# Substitutions in a minibinder against leucine-responsive regulatory protein

The target was the leucine-responsive regulatory protein of Pseudomonadota.

Target sequence: MMKLDAWDKKILTLLQRNNRLSQREIADRISLSPSAVNRRIAALEDAGVIKGSVSLVDASKVGRPITIMVQVTIENERLDLLEEDKQRFVNCPQVQQVYYVTGDFDFLLVINVRDMAEYDALTRELFFASGNIKSFRTIVSMQNAKQEMTVIIE

Starting binder: DEEERAFKQLFDAFNYSLADGKDIESAKDVLEKFKETFKGKEKYQSYVDFMESMFKYFKEKYERNQ

Computed backbone of the complex, before any changes:
Amino acid sequence: MMKLDAWDKKILTLLQRNNRLSQREIADRISLSPSAVNRRIAALEDAGVIKGSVSLVDASKVGRPITIMVQVTIENERLDLLEEDKQRFVNCPQVQQVYYVTGDFDFLLVINVRDMAEYDALTRELFFASGNIKSFRTIVSMQNAKQEMTVIIE
Amino acid sequence: DEEERAFKQLFDAFNYSLADGKDIESAKDVLEKFKETFKGKEKYQSYVDFMESMFKYFKEKYERNQ
Repeated sequence: MMKLDAWDKKILTLLQRNNRLSQREIADRISLSPSAVNRRIAALEDAGVIKGSVSLVDASKVGRPITIMVQVTIENERLDLLEEDKQRFVNCPQVQQVYYVTGDFDFLLVINVRDMAEYDALTRELFFASGNIKSFRTIVSMQNAKQEMTVIIE
Repeated sequence: DEEERAFKQLFDAFNYSLADGKDIESAKDVLEKFKETFKGKEKYQSYVDFMESMFKYFKEKYERNQ
């Protein structure tokens, strides 16, 4: 596991706030050479600390304004059936997040859809088609007050 | 907004009765109340369609397991 020093942490913090900063701009802010910044970024990418770079998109402005959380309870926790269910959820493009959780249910899904008709169709594919789904509970977000992809560093 | 509060209350009651409580009679009553409350309001009609679909599925599922 790669150890992060203070310089690595400053680079990560800046990149999470603005991924369009150049090596030169980062270097100026944290008092390193641009070549040193570049080497550190490459090492962070190679180690998987930086998983990738993407633009954040407002789903409501691209036709998927409905965010749904789904609490899923499975019938049988046999490892092969559990893995099959998990892969089905992970492979669904509308499903943004899949968590295998503690508590009164087994999976928490976060789903973004165009409308409730799309979600209804997804329930057939994700839940009804499987013999291993005991129940699911639909929770519609009435307001996405905060949806952050960033993490506090330090 | 009073309309949003009514939506939340009725939608929550429906899903709880149907999915968690397995109370088909209460879920049916809530579904009919939802349909009447939001009759003619386009914003909520896709939710009516969804709730009818879920009611049919869970009702059939629970009747098979009796």

All structures and binding effects described here were predicted by a model, and none was measured in an experiment.

Trial 1. M54K replaced a methionine in the binder's third helix that lay against the target's Phe128 and Phe136. Computed binding was essentially unchanged, and the starting design remained the parent, the best design so far. The lysine still touched Phe136 but left Phe128. Its long carbon chain could probably stand in for part of the methionine.

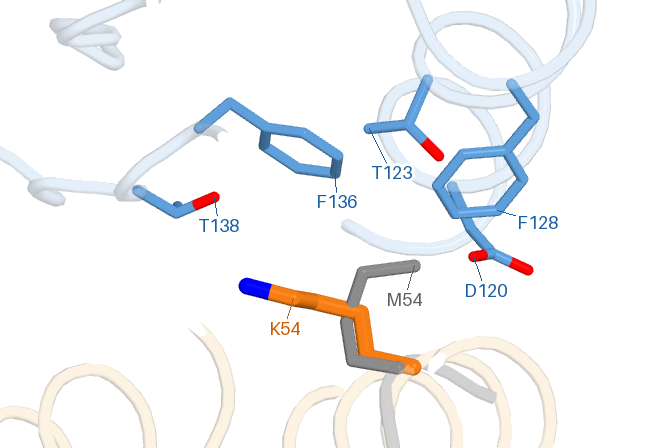
M54K near target Asp120, Thr123, Phe128, Phe136 and Thr138, with the old side chain gray, the new one orange and target residues blue. In every panel, a dashed line is a polar contact in that particular model; the description keeps to bonds found in a majority of the models.

Trial 2. F7Y added a hydroxyl to a first-helix ring that rested on the target's Met142. The variant came out ahead in the prediction and became the parent. Tyr7 kept that contact, and farther along the helix the backbone of binder Ala19 gained a hydrogen bond to target Ser135. The hydroxyl had no evident partner, so the benefit may have come from a small shift in how the helix sat.

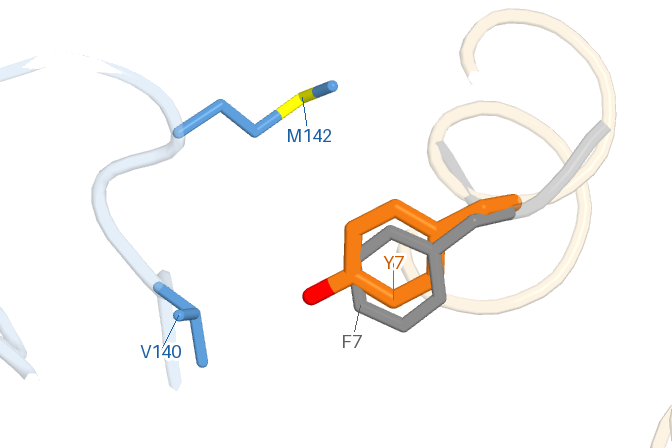
F7Y beside target Val140 and Met142.

Trial 3. F50L changed a third-helix phenylalanine that nestled among the target's Met116, Tyr119, Asp120 and Thr138. Predicted affinity decreased sharply, and the model could not place the binder reliably. Leucine is hydrophobic too, but it is smaller and branched, and probably could not fill the space occupied by a flat ring.

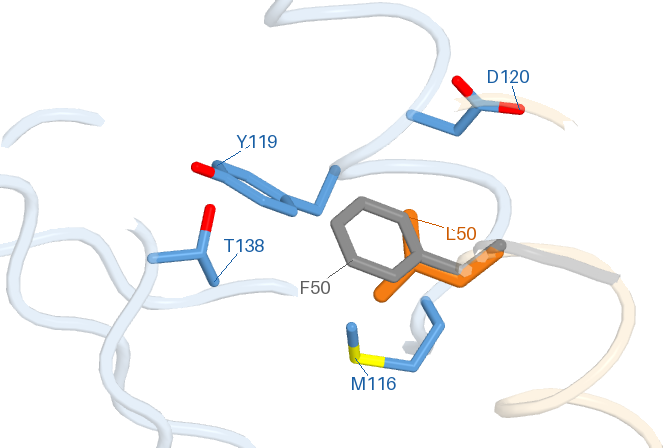
F50L overlaid on the parent's pose, with target Met116, Tyr119, Asp120 and Thr138.

Trial 4. F58H altered a third-helix ring that contacted the target's Phe128 and Phe136. The calculation disfavored it. His58 touched only Phe128, and the binder also lost the bond from Ala19 to target Ser135 and the hydrogen bond and packing of Tyr57 with target Arg124. A smaller, more polar ring was likely a poorer partner for this hydrophobic patch.

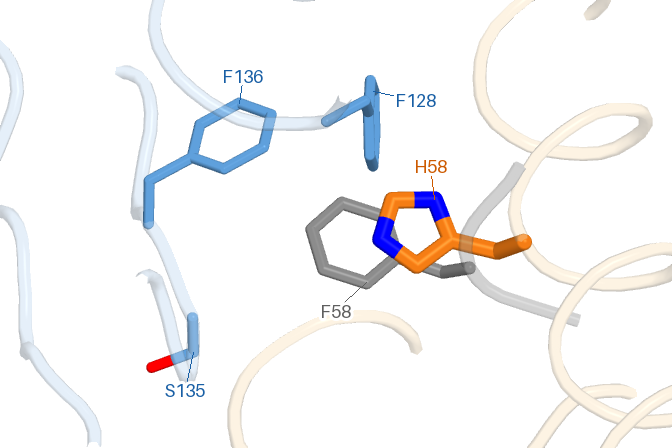
F58H with target Phe128, Ser135 and Phe136.

Trial 5. S53H enlarged a third-helix serine that hydrogen-bonded to the target's Asp120 and Arg124. Computed binding went down. The histidine bonded to Asp120 and lay against it, but no longer engaged Arg124. Binder Tyr57 also lost its hold on that arginine, and binder Ala19 its bond to target Ser135. With this parent's neighboring residues, the new packing apparently did not repay those losses.

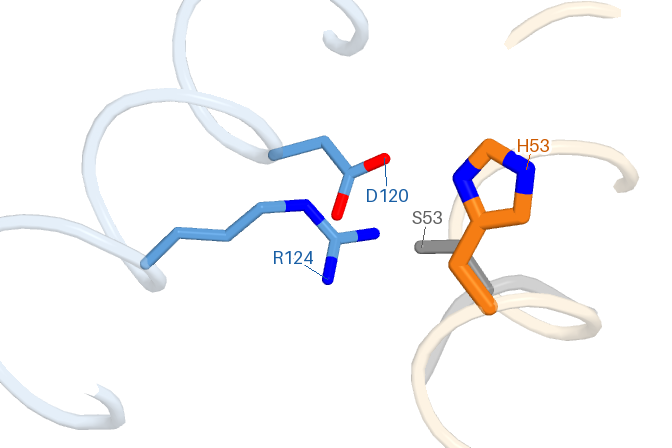
S53H next to target Asp120 and Arg124.

Trial 6. N15T/F50L changed a first-helix asparagine that hydrogen-bonded to the backbone of target Thr138, along with the ring set among target Met116, Tyr119, Asp120 and Thr138. The pair came out far behind in the prediction, with no dependable bound structure. F50L had done the same alone, so little could be learned about the threonine.

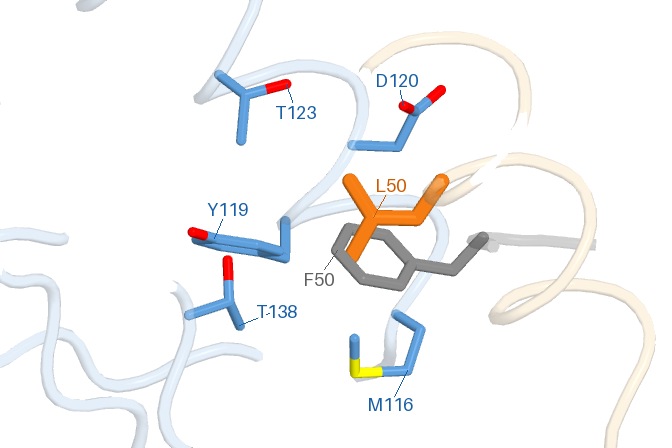
F50L amid target Met116, Tyr119, Asp120, Thr123 and Thr138.

Trial 7. Y7F/F50L restored phenylalanine at the position touching target Met142 and put leucine in place of the ring beside target Met116 and Tyr119. This combination was expected to hurt greatly, and the binder's placement was again uncertain. Leucine at position 50 thus appeared unsuitable whichever ring occupied position 7.

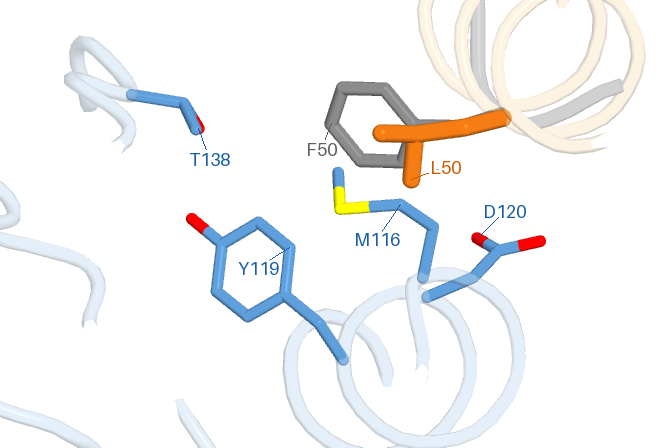
F50L superimposed on the parent's pose, beside target Met116, Tyr119, Asp120 and Thr138.

Trial 8. F58E put a negative charge where the binder's ring had met target Phe128 and Phe136. Predicted affinity fell steeply. Glu58 made no lasting contact with the target. Binder Lys61 gained a hydrogen bond to the backbone of target Lys134, but in the first helix Phe11 and Asn15 let go of target Thr138, and Ala19 of target Ser135. A carboxylate is costly to take out of water, which probably made it even less suited to this patch than histidine.

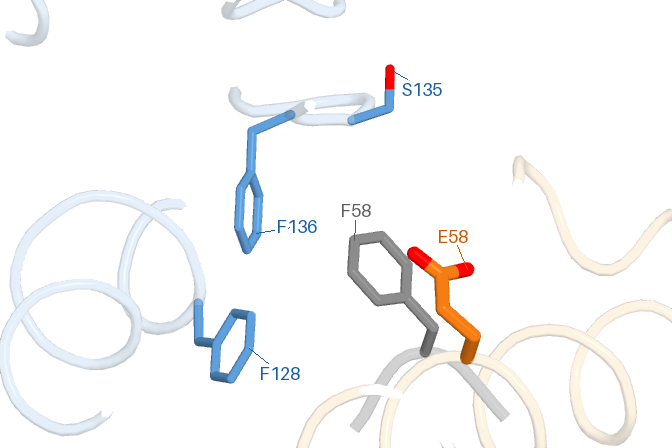
F58E with target Phe128, Ser135 and Phe136.

Trial 9. F50Q exchanged the ring among target Met116, Tyr119, Asp120 and Thr138 for a flexible amide. The calculation strongly disfavored it and yielded no trustworthy arrangement of the complex. Since neither this polar side chain nor the nonpolar leucine had served, the site seemed to need the size and shape of an aromatic ring.

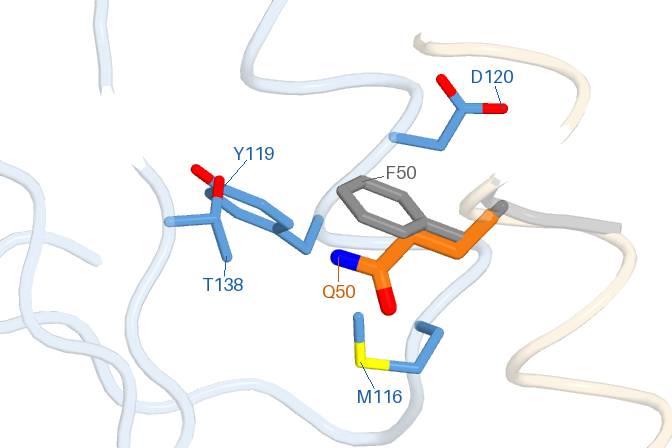
F50Q laid over the parent's pose, with target Met116, Tyr119, Asp120 and Thr138.

Trial 10. E4I/F58H replaced a first-helix glutamate that leaned on target Met142 and the phenylalanine facing target Phe128 and Phe136. Computed binding dropped a long way. Ile4 only grazed Met142, while His58 kept the old ring's partners. Binder Asp20 lost its salt bridge to target Arg137, and binder Asn15 and Phe50 lost contact with target Thr138. The drop exceeded that for F58H alone, suggesting an added cost from the isoleucine, although E4I was not tested separately.

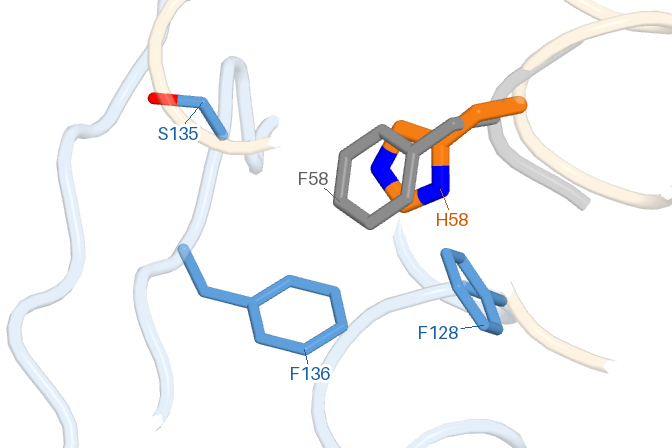
F58H facing target Phe128, Ser135 and Phe136.

Trial 11. N15T/F58H changed the asparagine bonded to the backbone of target Thr138 and the ring against target Phe128 and Phe136. The variant finished behind the parent in the prediction. Thr15 merely brushed target Arg137 and Thr138, and binder Ala19 lost its bond to target Ser135. His58 still reached Phe128 and Phe136. The outcome resembled that of F58H alone, so the histidine was probably enough to account for it.

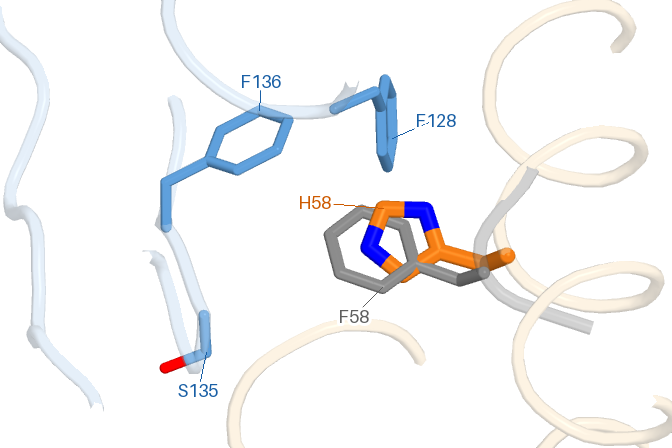
F58H alongside target Phe128, Ser135 and Phe136.

Trial 12. S53H/M54Q changed adjacent third-helix residues. In the parent, Ser53 bonded to target Asp120 and Arg124, and Met54 lay against target Thr123, Phe128 and Phe136. Predicted affinity increased, and this variant became the parent. His53 bonded to and rested on Asp120, while Gln54 hydrogen-bonded to Asp120 and Thr123. Binder Tyr57 switched its hydrogen bond from Arg124 to Asp120, and binder Lys61 gained contact with Phe128, although binder Asn15 lost its bond to target Thr138.

The likely gain was a network of hydrogen-bond donors around the target's aspartate. S53H alone had been disfavored, so the glutamine either supplied the benefit or worked together with the histidine. Without a trial of M54Q alone, these explanations could not be separated.

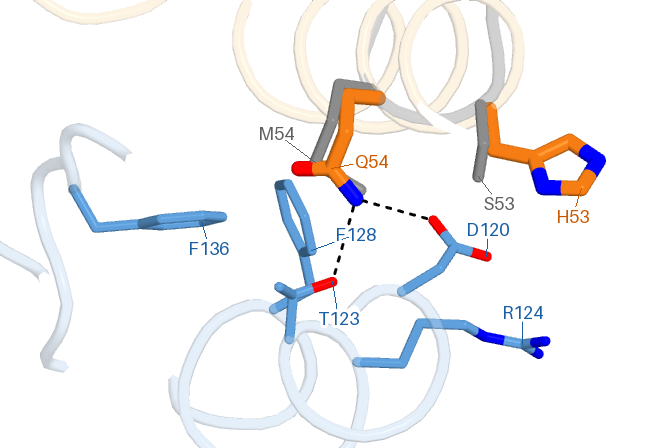
S53H/M54Q with target Asp120, Thr123, Arg124, Phe128 and Phe136.

Trial 13. F50L was made in the new parent, where Phe50 still contacted target Met116, Tyr119, Asp120 and Thr138. Computed binding went down sharply. Leu50 reached only Tyr119 and Asp120. Binder Gln54 traded its bonds to target Asp120 and Thr123 for one to Thr138, and binder Tyr57 gave up its bond to Asp120. Each of these residues now touched target Phe136. The ring had probably both filled its site and held the neighboring polar network in position.

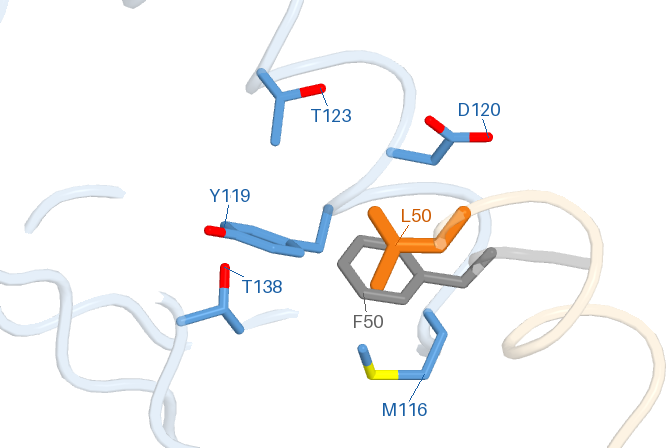
F50L among target Met116, Tyr119, Asp120, Thr123 and Thr138.

Trial 14. Y57W/F58H replaced a third-helix tyrosine that bonded to target Asp120 and lay on Arg124 and Phe128, together with the phenylalanine against target Phe128 and Phe136. The pair was expected to hurt. The new rings kept those packing partners, but Trp57, lacking the hydroxyl, made no bond to Asp120. Binder Asp20 also lost its salt bridge to target Arg137, and binder Phe50 its contact with target Thr138. Either substitution could have contributed.

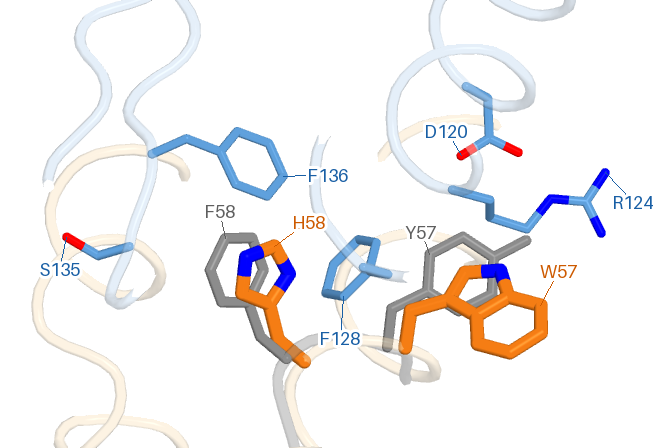
Y57W/F58H with target Asp120, Arg124, Phe128, Ser135 and Phe136.

Trial 15. F58H was made alone in this parent, again at the ring touching target Phe128 and Phe136. Predicted affinity decreased. His58 retained those neighbors, and binder Asn15 and Tyr57 regained bonds to target Thr138 and Arg124, respectively. However, binder Ala19 lost target Ser135, and binder Phe50 lost Thr138. Touching the same residues was apparently not enough when the ring was smaller and more polar. The result also meant that the previous loss could not be pinned on tryptophan.

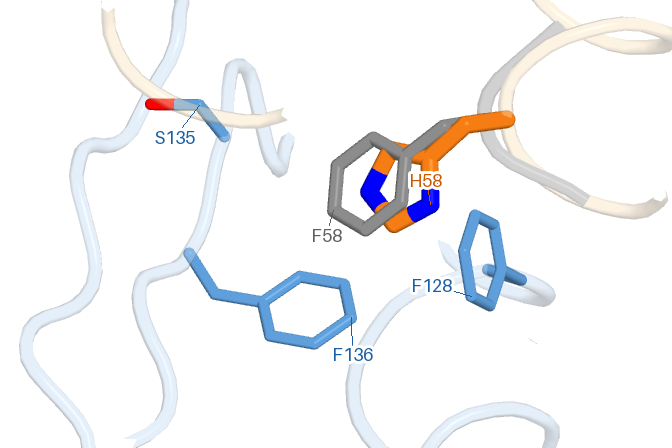
F58H near target Phe128, Ser135 and Phe136.

Trial 16. N15T changed an asparagine that, in this parent, only skimmed target Arg137 and Thr138. The prediction showed no real difference, and the parent was kept. Thr15 formed a hydrogen bond to Arg137, while binder Tyr16 stopped lying against that arginine. One interaction may simply have offset the other.

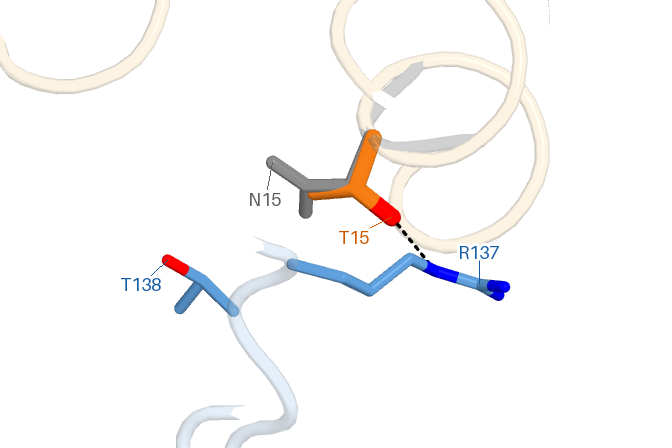
N15T beside target Arg137 and Thr138.

Trial 17. N65E added a charge near the end of the third helix, where the asparagine had no persistent target contact. Computed binding stayed about level, so the substitution was not carried forward. Glu65 came near the like-charged target Glu75, while binder Lys22 was no longer close to the like-charged target Lys134. These peripheral repulsions may have canceled out or been damped by water.

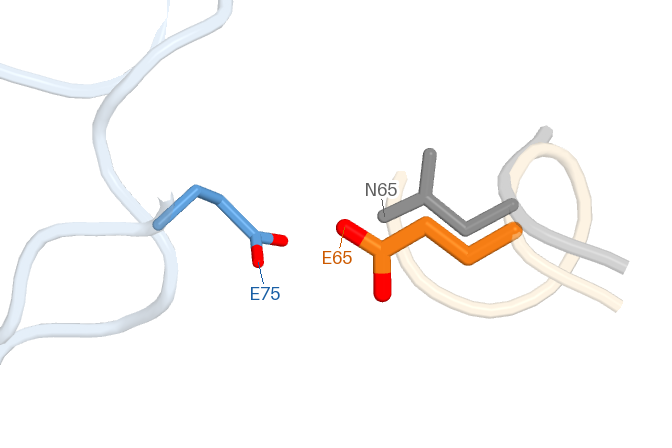
N65E and target Glu75.

Trial 18. N15T/F50L replaced the asparagine at the fringe of target Arg137 and Thr138 and the ring among target Met116, Tyr119, Asp120 and Thr138. The calculation disfavored the pair. Thr15 hardly engaged the target, and Leu50 lost Met116 and Thr138. Binder Gln54 and Tyr57 rearranged as in trial 13, abandoning their bonds to target Asp120. Leucine was the likely cause, though the contacts did not explain why the loss was milder than with F50L alone.

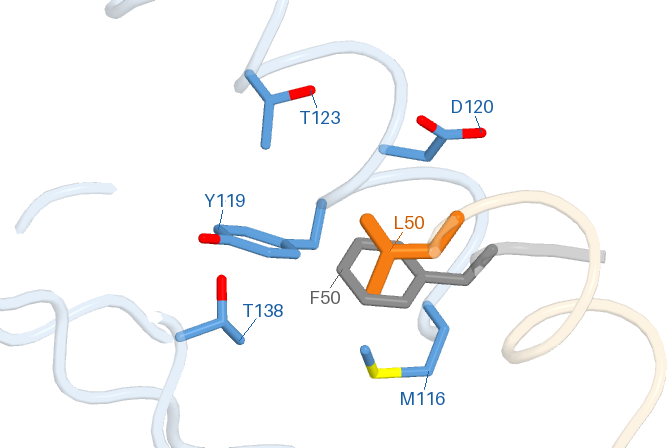
F50L shown with target Met116, Tyr119, Asp120, Thr123 and Thr138.

The best design came from trial 12. It carried F7Y/S53H/M54Q and came out far ahead of the starting binder in the prediction, with a confidently modelled interface.

Final binder: DEEERAYKQLFDAFNYSLADGKDIESAKDVLEKFKETFKGKEKYQSYVDFMEHQFKYFKEKYERNQ

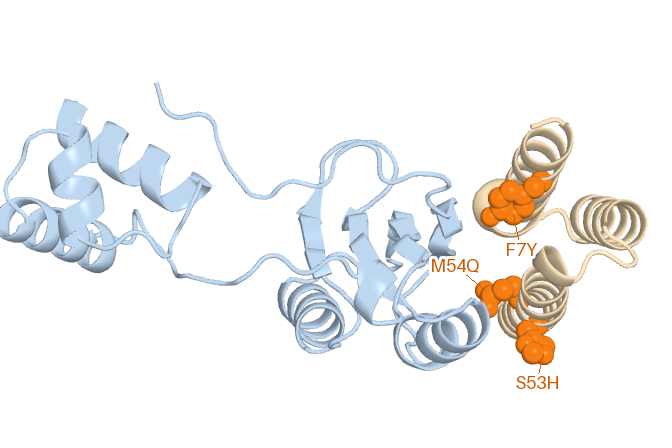
The final complex, with the target pale blue, the binder pale orange and the side chains that differ from the start as orange spheres.

Against this target, the predictions favored phenylalanines at binder positions 50 and 58, the first among target Met116, Tyr119, Asp120 and Thr138 and the second against target Phe128 and Phe136. Between these anchors they favored side chains able to hydrogen-bond to target Asp120: His53 in combination with Gln54, accompanied by Tyr57. On the first helix, tyrosine was preferred to phenylalanine at position 7, beside target Met142.

The final model also placed binder Phe11 on target Thr138 and Val140, paired binder Asp20 with target Arg137, and bonded binder Lys61 to the backbone of target Ile133, though no trial changed these binder residues. Positions 15 and 65 tolerated threonine and glutamate, respectively, without predicted gain. The calculations argued against leucine or glutamine at position 50, histidine or glutamate at 58, histidine at 53 with methionine still at 54 and, less certainly, isoleucine at 4.